Engineer: The target is an MmcQ-like protein from Leuconostoc, and the sequence may be only one domain of it. Target sequence: MVNQTVTKRIKHFQDFGNSLAHAKAYFRDDWKIIYFDLSGKMFGLLSPTASETSIITLKGDPESNVALREIYSDITAGYYANKKHWNTIKLSTSELSDQEIEKMITHSYKLVYENLPLYVRKAFAASD
The binder is a nanobody, numbered sequentially along the chain shown. Starting sequence: QVQLVESGGGLVQAGGSLRLSCAASRRTVTYFPMAWFRQAPGKEREFVAKISRSGDSTTYGDSVKGRFTISRDNAEYLVYLQMDSLKPEDTAVYYCAASISTRITGDEEDYVYWGQGTQVTVSS

Modelled complex:
């Protein structure tokens, strides 16, 4: 049951990452992880295989990240990145819905988008 | 699961005042930026007001600016909407919402947690 839920979540969140405009979510062989990419910038990391330790790591505002860790026991500071700006979510969580995690993926994407160089953001807006 | 609950709605005559309150099932939700939206019958949901986590930054929709005040009480873990000089056009279901991002807008897609709404009816 837990492994099936996590397996479905891995595929679902990878597909969700790929659905975001100008974004790609692909396996990075050098890191052994699914990498969420926007114009060469990371907006997430996703475990490629299902286990009790499978995770998704997402960017957030530092204040919001602290608040989320106080609300959810399944959220911890980001392991692979600057702990201030990144949170890690246990994929076997029953505390968060898929819809809540999708909104967190979208918020991570938006944070990275806002920090792209202006000419990149203008090019993306013109092609949307 | 985080839940938001609005209260303080009701029937009031034009020119009157109401104070709406928003509480969260988890107290730490007050660490999030918060907003009020409203939806009148047959209309799309519209932005009313938003407030930063600290309470230092507030923004209002044009139709309510100068009449409505959003505030927060960190000691009681509550967010308020003080509505003064009410007009029949203010009749709507009022929703509170919370985001997980400090860069929120008047766009309802920015908000993760929503209340069920409270009815405000302003009679002439």
């Amino acid at each position: 049951m837990v492994n099936q839920t996590v397996t479905k979540r891995i595929k679902h969140f990878q597909d969700f990452g790929n659905s975001l405009a100008h974004a790609k979510a692909y396996f990075r062989d050098d890191w052994k992880i699914i990498y969420f990419d926007l114009s060469g910038k990371m907006f997430g990391l996703l475990s490629p295989t299902a286990s009790e330790t499978s995770i998704i790591t997402l960017k957030g505002d530092p204040e919001s990240n602290v608040a989320l860790r106080e609300i959810y026991s399944d959220i911890t500071a980001g392991y692979y990145a600057n702990k201030k700006h990144w949170n890690t979510i246990k994929l076997s969580t029953s505390e968060l819905s898929d819809q809540e995690i999708e909104k967190m993926i979208t918020h991570s994407y938006k944070l990275v988008y806002e920090n792209l160089p202006l000419y990149v953001r203008k090019a993306f807006a013109a092609s949307d | 699961q985080v839940q938001l609950v609005e209260s303080g709605g009701g029937l009031v005559q034009a020119g009157g005042s109401l104070r709406l309150s928003c509480a969260a099932s988890r107290r730490t939700v007050t660490y999030f930026p918060m907003a009020w939206f409203r939806q009148a019958p047959g209309k799309e949901r519209e932005f009313v007001a938003k407030i930063s986590r600290s309470g230092d930054s507030t923004t209002y929709g044009d139709s309510v600016k100068g009449r409505f005040t959003i505030s927060r009480d960190n000691a009681e873990y509550l967010v308020y909407l003080q509505m003064d000089s009410l007009k029949p056009e203010d009749t709507a279901v009022y929703y509170c919402a919370a985001s997980i991002s400090t860069r929120i807008t008047g766009d309802e897609e920015d908000y993760v947690y929503w209340g069920q709404g409270t009815q405000v009816t302003v009679s002439s």
Both the structures and the effects on binding discussed here are computed from models, and no experiment has tested them. The starting nanobody is the first reference. What does D110E do, near the end of CDR3?

Analyst: It is predicted to be tolerated, with no clear change in binding, so the reference stays as it is. D110 pairs its negative charge with the target's K110, and its backbone hydrogen-bonds to the target's H107. In the model of E110 both contacts are gone, leaving only a marginal approach to K110, while the binder's V29 gains packing on the target's I71. Glutamate keeps the charge but is longer, which may be why it doesn't settle into the same contacts. That gain may offset part of the loss.

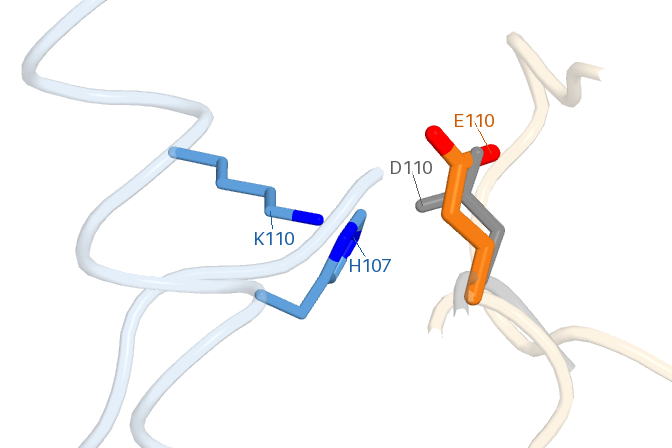
D110E in close-up, with the old side chain in gray, the new one in orange and the target's H107 and K110 in blue. Throughout, dashed lines are the polar contacts of just the one model drawn; the text follows the consensus of the predictions, so the two can differ.

Engineer: Next is T28S in CDR1, where the threonine lies against the target's I71. Does losing one methyl group matter?

Analyst: Hardly, according to the prediction: the design binds about as well as the reference, which is kept. S28 still packs on I71. The backbone hydrogen bond from the binder's D110 to the target's H107 disappears, with no clear cost. The likely reason for the small effect is that serine is so similar to threonine, being small and polar with the same hydroxyl group.

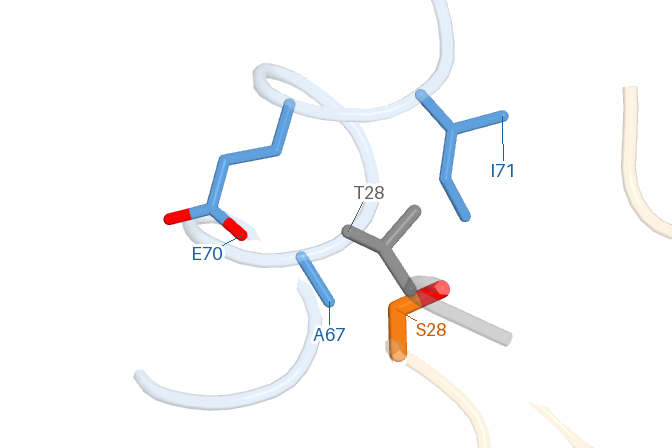
Close-up of T28S with the target's A67, E70 and I71.

Engineer: What about Y111L, in CDR3? Y111 hydrogen-bonds to the target's K103, but through its backbone.

Analyst: This design is predicted to bind worse than the reference, so Y111 remains. The model gives no reliable placement for L111, and the K103 contact can't be counted on. Leucine also has a backbone that could form such a bond, so the listed contact alone doesn't explain the loss. Tyrosine's larger, partly polar ring may help hold the loop in shape, but that is an inference.

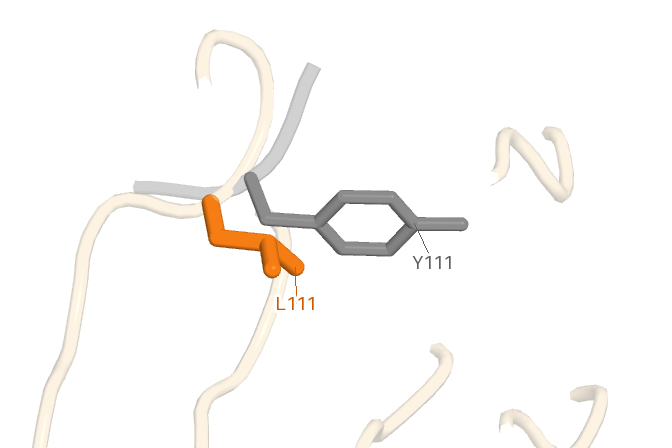
Close-up of Y111L, where no target residue is close enough to be drawn.

Engineer: Now two substitutions together in CDR3, S99D + R103P. S99 only just reaches the target's H107, while R103 forms a salt bridge with the target's E114.

Analyst: The pair is predicted to be highly damaging, and neither substitution is kept. Neither D99 nor P103 has a dependable position in the model. Proline has no charge to pair with E114, so the lost salt bridge is a plausible part of the problem. Aspartate also puts a new negative charge at position 99. Because the two changes arrive together, the damage can't be divided between them.

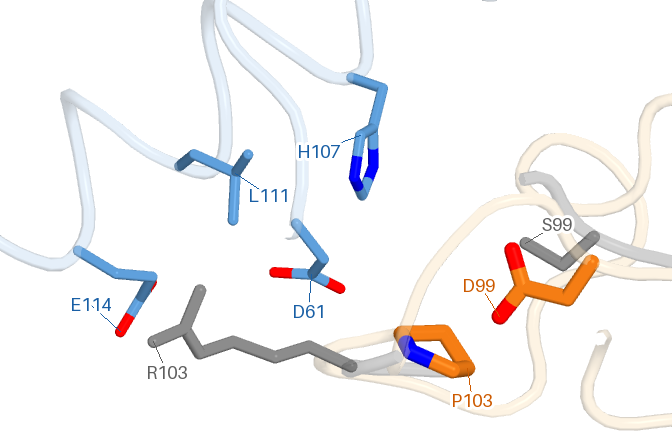
Close-up of S99D + R103P with the target's D61, H107, L111 and E114.

Engineer: Another CDR3 pair, T102P + V112I. T102 packs on the target's D61 and hydrogen-bonds to it through both backbone and side chain. V112 packs on the target's E100 and K103.

Analyst: Together they come out level with the reference in the prediction, and the reference is unchanged. P102 still packs on D61 but loses both hydrogen bonds, as expected of a residue with neither a hydroxyl nor a backbone N–H. I112 keeps V112's contacts and adds the target's M104, which fits its slightly larger apolar side chain. Elsewhere, the binder's Y31 gains a hydrogen bond to the target's E70, and D110 loses its backbone bond to H107. Gains and losses may cancel, but the pair doesn't show what either change does alone.

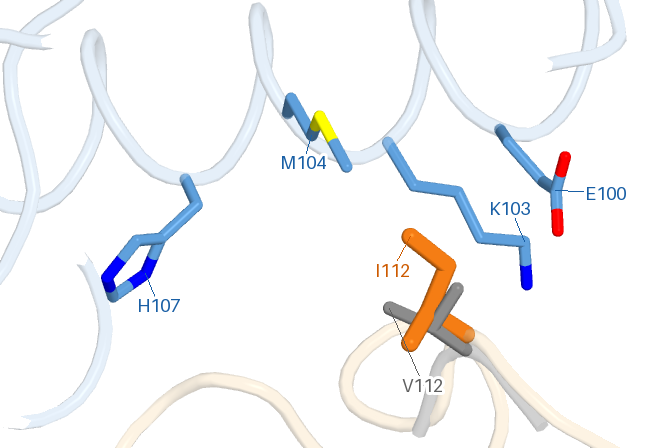
Close-up of V112I with the target's E100, K103, M104 and H107.

Engineer: Then T102H, by itself. Can a bulkier polar side chain take threonine's place beside D61?

Analyst: It can, with no clear change in predicted binding, though that isn't enough to replace the reference. H102 keeps all of T102's contacts with D61: the packing, the backbone hydrogen bond and the side-chain one. The binder's R103 also gains packing on the target's E114. Histidine is polar and able to hydrogen-bond, which probably explains why it is accepted here.

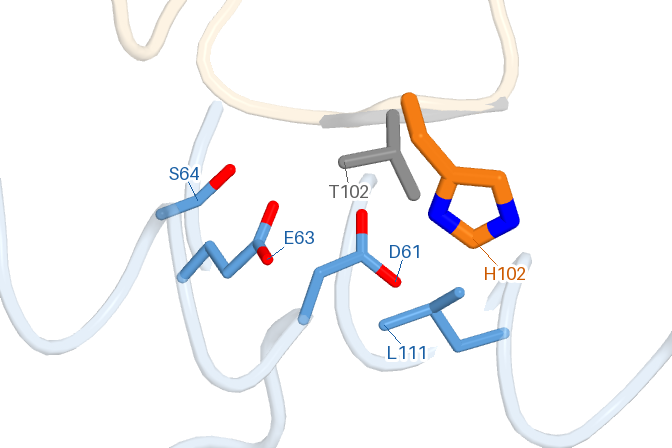
Close-up of T102H with the target's D61, E63, S64 and L111.

Engineer: I100A + E109R changes both ends of the CDR3 contact. I100 packs on the target's L68, M104 and H107 and makes a backbone hydrogen bond to S64. E109 only grazes K103 and H107.

Analyst: The prediction is much weaker binding, and the reference keeps I100 and E109. Neither new residue has a trustworthy position in the model. Alanine offers far less apolar surface than isoleucine, and arginine brings a positive charge close to the target's K103. Either could hurt, and the paired design can't say which matters more.

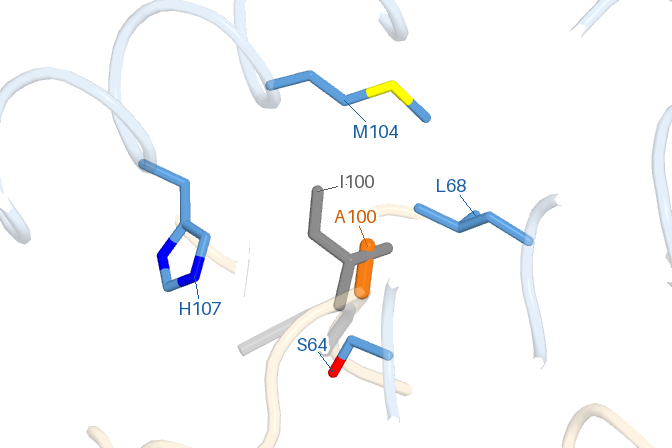
Close-up of I100A with the target's S64, L68, M104 and H107.

Engineer: A gentler pair at the same loop: I100L + S101T. S101 hydrogen-bonds to the target's D61 and packs on H107. Do these close relatives hold up?

Analyst: No, the design comes out behind the reference in the prediction, so both original residues stay. Yet the contacts look the same. L100 still packs on L68, M104 and H107 and keeps its backbone bond to S64, while T101 still reaches D61 and H107. The contact list therefore doesn't explain the drop, and the two substitutions can't be separated.

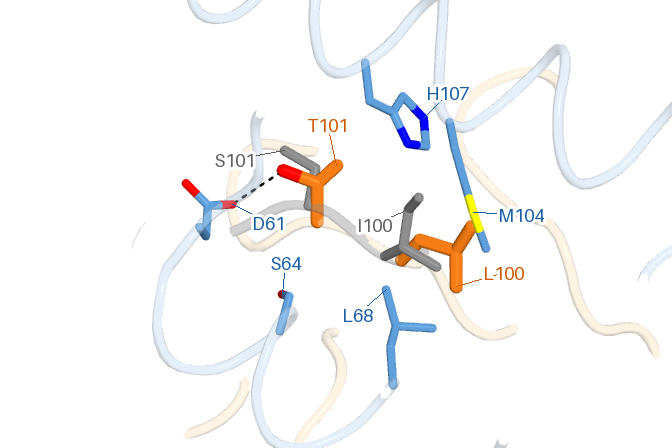
Close-up of I100L + S101T with the target's D61, S64, L68, M104 and H107.

Engineer: F32Y, in CDR1, adds a single hydroxyl group to a ring that packs on the target's A67, L68 and I71. How does it fare?

Analyst: Badly: it is predicted to bind much more weakly, and F32 is retained. The model can't place Y32 with any confidence, so the packing seen for phenylalanine isn't assured. All three target neighbors are apolar, and a likely reason for the loss is that the added polar group is unwelcome among them.

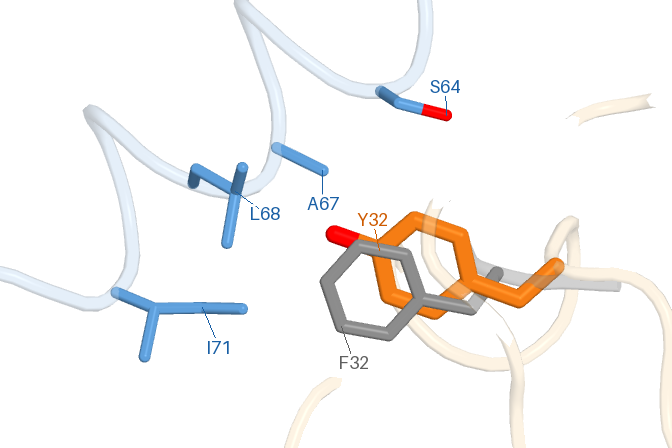
Close-up of F32Y with the target's S64, A67, L68 and I71.

Engineer: S99R tests position 99 alone. The serine there makes only marginal contact with the target's H107.

Analyst: Even so, the substitution is predicted to be severely damaging, and S99 stays in the reference. No dependable position emerges for R99. Arginine is much larger than serine and carries a positive charge, so the site may lack room for it or suit it poorly. A weak contact in the model evidently doesn't make a position free to change.

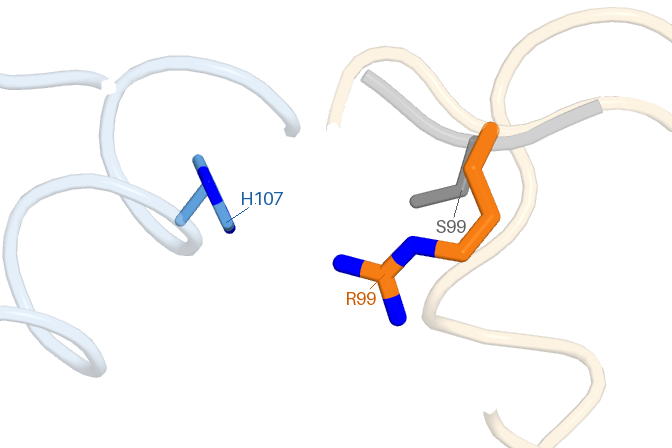
Close-up of S99R with the target's H107.

Engineer: Y113L, late in CDR3, replaces a tyrosine that hydrogen-bonds to the target's Y72.

Analyst: The design is predicted to bind worse, and the reference keeps Y113. L113 has no reliable placement in the model. Leucine's side chain can't hydrogen-bond, so losing the link to Y72 is a reasonable, though inferred, explanation.

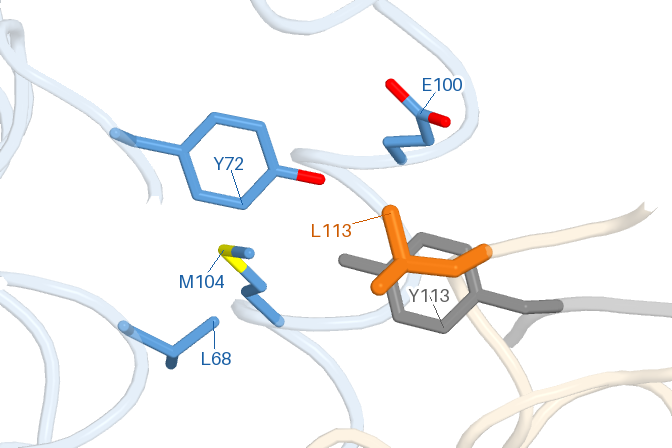
Close-up of Y113L with the target's L68, Y72, E100 and M104.

Engineer: Back to CDR1 with T28Q. This gives position 28 a longer polar side chain in place of the threonine that packs on I71.

Analyst: This one is predicted to bind better than the reference, so T28Q is carried forward. Q28 keeps the packing on the target's I71 and extends it to E70. The backbone bond from D110 to H107 is absent, but it is also absent from T28S, which shows no clear penalty. Glutamine's extra length probably accounts for the wider contact.

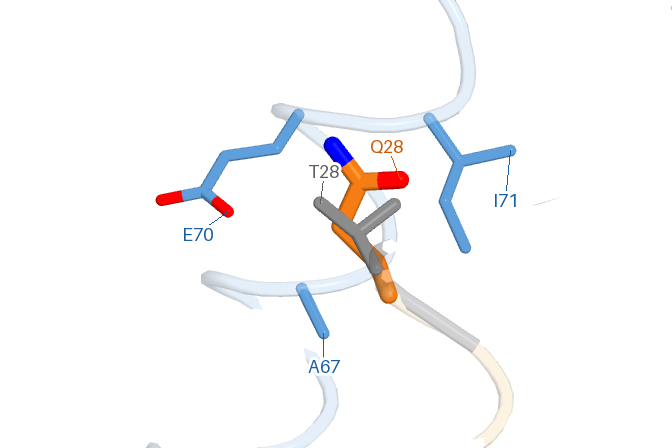
Close-up of T28Q with the target's A67, E70 and I71.

Engineer: With Q28 in the reference, consider R53D in CDR2. R53 packs on the target's E63 and forms a salt bridge with it.

Analyst: It is predicted to be very damaging, and R53 stays. The model offers no dependable pose for D53. Aspartate reverses the charge facing E63, so a salt bridge gives way to two like charges, which is the probable reason for the loss.

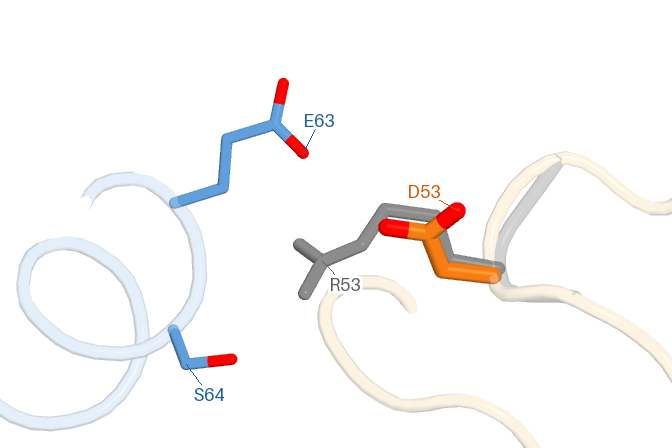
Close-up of R53D, with the variant laid onto the earlier design's pose and the target's E63 and S64 drawn.

Engineer: Does a branched apolar residue do any better at position 113? The substitution is Y113I.

Analyst: It too comes out behind in the prediction, so the tyrosine remains. I113 makes only slight contact with the target's Y72, and the hydrogen bond is gone. Like leucine, isoleucine has no polar group on its side chain, so both results fit a need for tyrosine's hydroxyl.

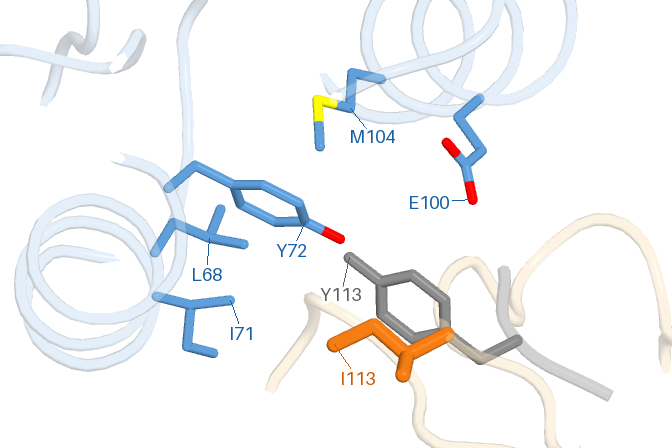
Close-up of Y113I with the target's L68, I71, Y72, E100 and M104.

Engineer: E109D shortens an acidic CDR3 side chain that only touches the edge of the target's K103.

Analyst: Predicted binding is essentially unchanged, and the reference keeps E109. D109 makes the same marginal contact with K103. The negative charge is preserved and little contact was at stake, which would explain the small effect.

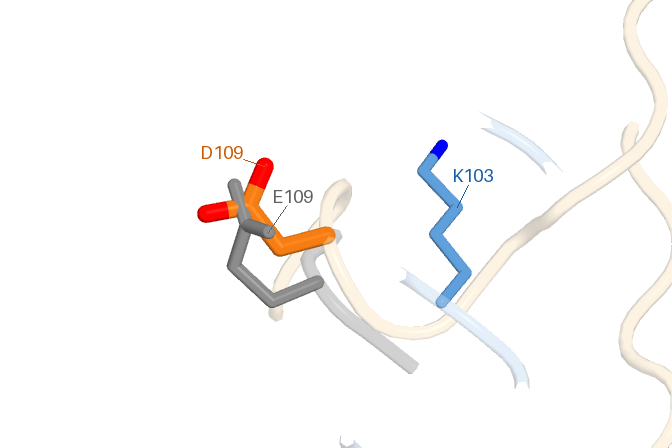
Close-up of E109D with the target's K103.

Engineer: Next, V29I + I100W. V29, in CDR1, only skims the target's I71, whereas I100 sits in the main CDR3 contact. Is there space for tryptophan?

Analyst: The pair is predicted to be advantageous, and both substitutions join Q28 in the reference. W100 keeps the backbone bond to S64 and the packing on L68 and M104, gives up H107, and adds the target's L96 and E100. Its large aromatic surface probably helps it reach them. I29 has no steady target contact.

Around them, Q28 gains packing on A67 and a hydrogen bond to E70, and E109 gains a backbone bond to K103. In exchange, R26 loses its bond to the backbone of I71, and F32 loses its packing on L68. The new contacts at position 100 are suggestive, but V29I may also contribute.

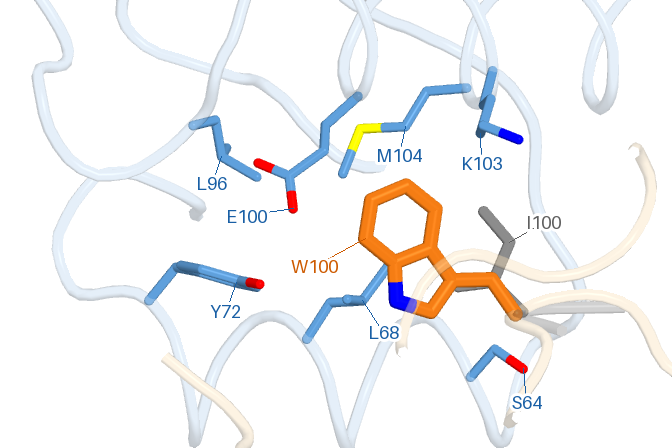
Close-up of I100W with the target's S64, L68, Y72, L96, E100, K103 and M104.

Engineer: On that reference, what does R53H + E109D do? R53 now hydrogen-bonds to the target's S64 as well as pairing with E63.

Analyst: The pair is predicted to be tolerated, with no clear change, so R53 and E109 stay. H53 packs on E63 and hydrogen-bonds to it, but loses the salt bridge and the bond to S64. D109 keeps the backbone bond to K103. Histidine can still make a polar contact with the acidic E63, which may limit the cost.

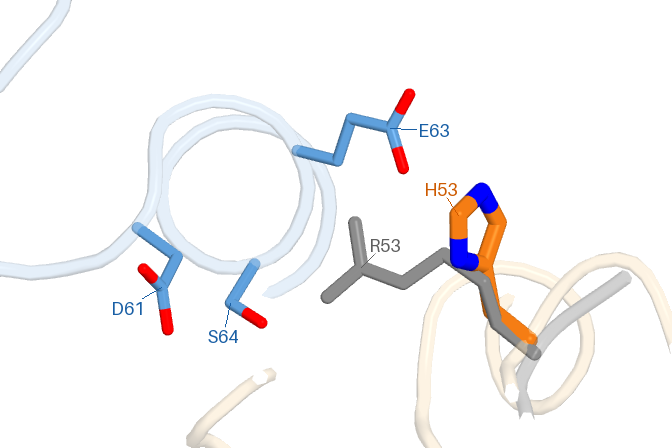
Close-up of R53H with the target's D61, E63 and S64.

Engineer: Which design is the overall best, then?

Analyst: It is the reference carrying T28Q + V29I + I100W, predicted to bind far better than the starting nanobody. The model of its interface is only moderately confident.
Final sequence: QVQLVESGGGLVQAGGSLRLSCAASRRQITYFPMAWFRQAPGKEREFVAKISRSGDSTTYGDSVKGRFTISRDNAEYLVYLQMDSLKPEDTAVYYCAASWSTRITGDEEDYVYWGQGTQVTVSS

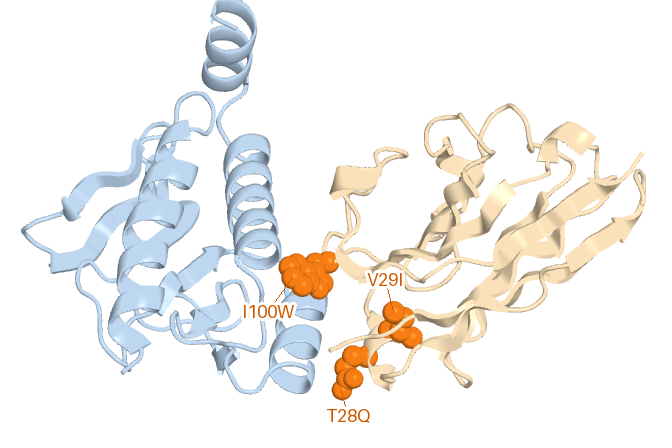
The whole final complex, with the target in pale blue, the binder in pale orange and the side chains that differ from the start as orange spheres.

Engineer: What does this target want from a binder?

Analyst: The predictions favor a large apolar side chain at position 100, set against the target's L68, L96 and M104. Tryptophan is in the best design, though it arrived with V29I. Alanine and leucine appear only in pairs that fare worse. In CDR1, position 32 favors phenylalanine against A67 and I71, and even tyrosine is predicted to be costly. Position 28 favors glutamine, long and polar enough to reach E70 and I71, while serine merely matches threonine.

Charge matters at the edges. Position 53 favors arginine facing E63; histidine is tolerated alongside E109D, but aspartate should be avoided. R103 pairs with the acidic D61 and E114 in the final model, so keeping its positive charge is sensible, although its only replacement was tested together with S99D. An acidic residue suits position 109, near K103, and either acid is tolerated at 110.

Tyrosine is favored at 113, where leucine and isoleucine both lose the hydrogen bond to Y72, and at 111, where leucine does worse for less obvious reasons. Serine 99 is best left alone: arginine is badly damaging, and aspartate appears in a damaging pair. Position 102 is more forgiving, since histidine keeps the contacts with D61 and proline is tolerated alongside V112I.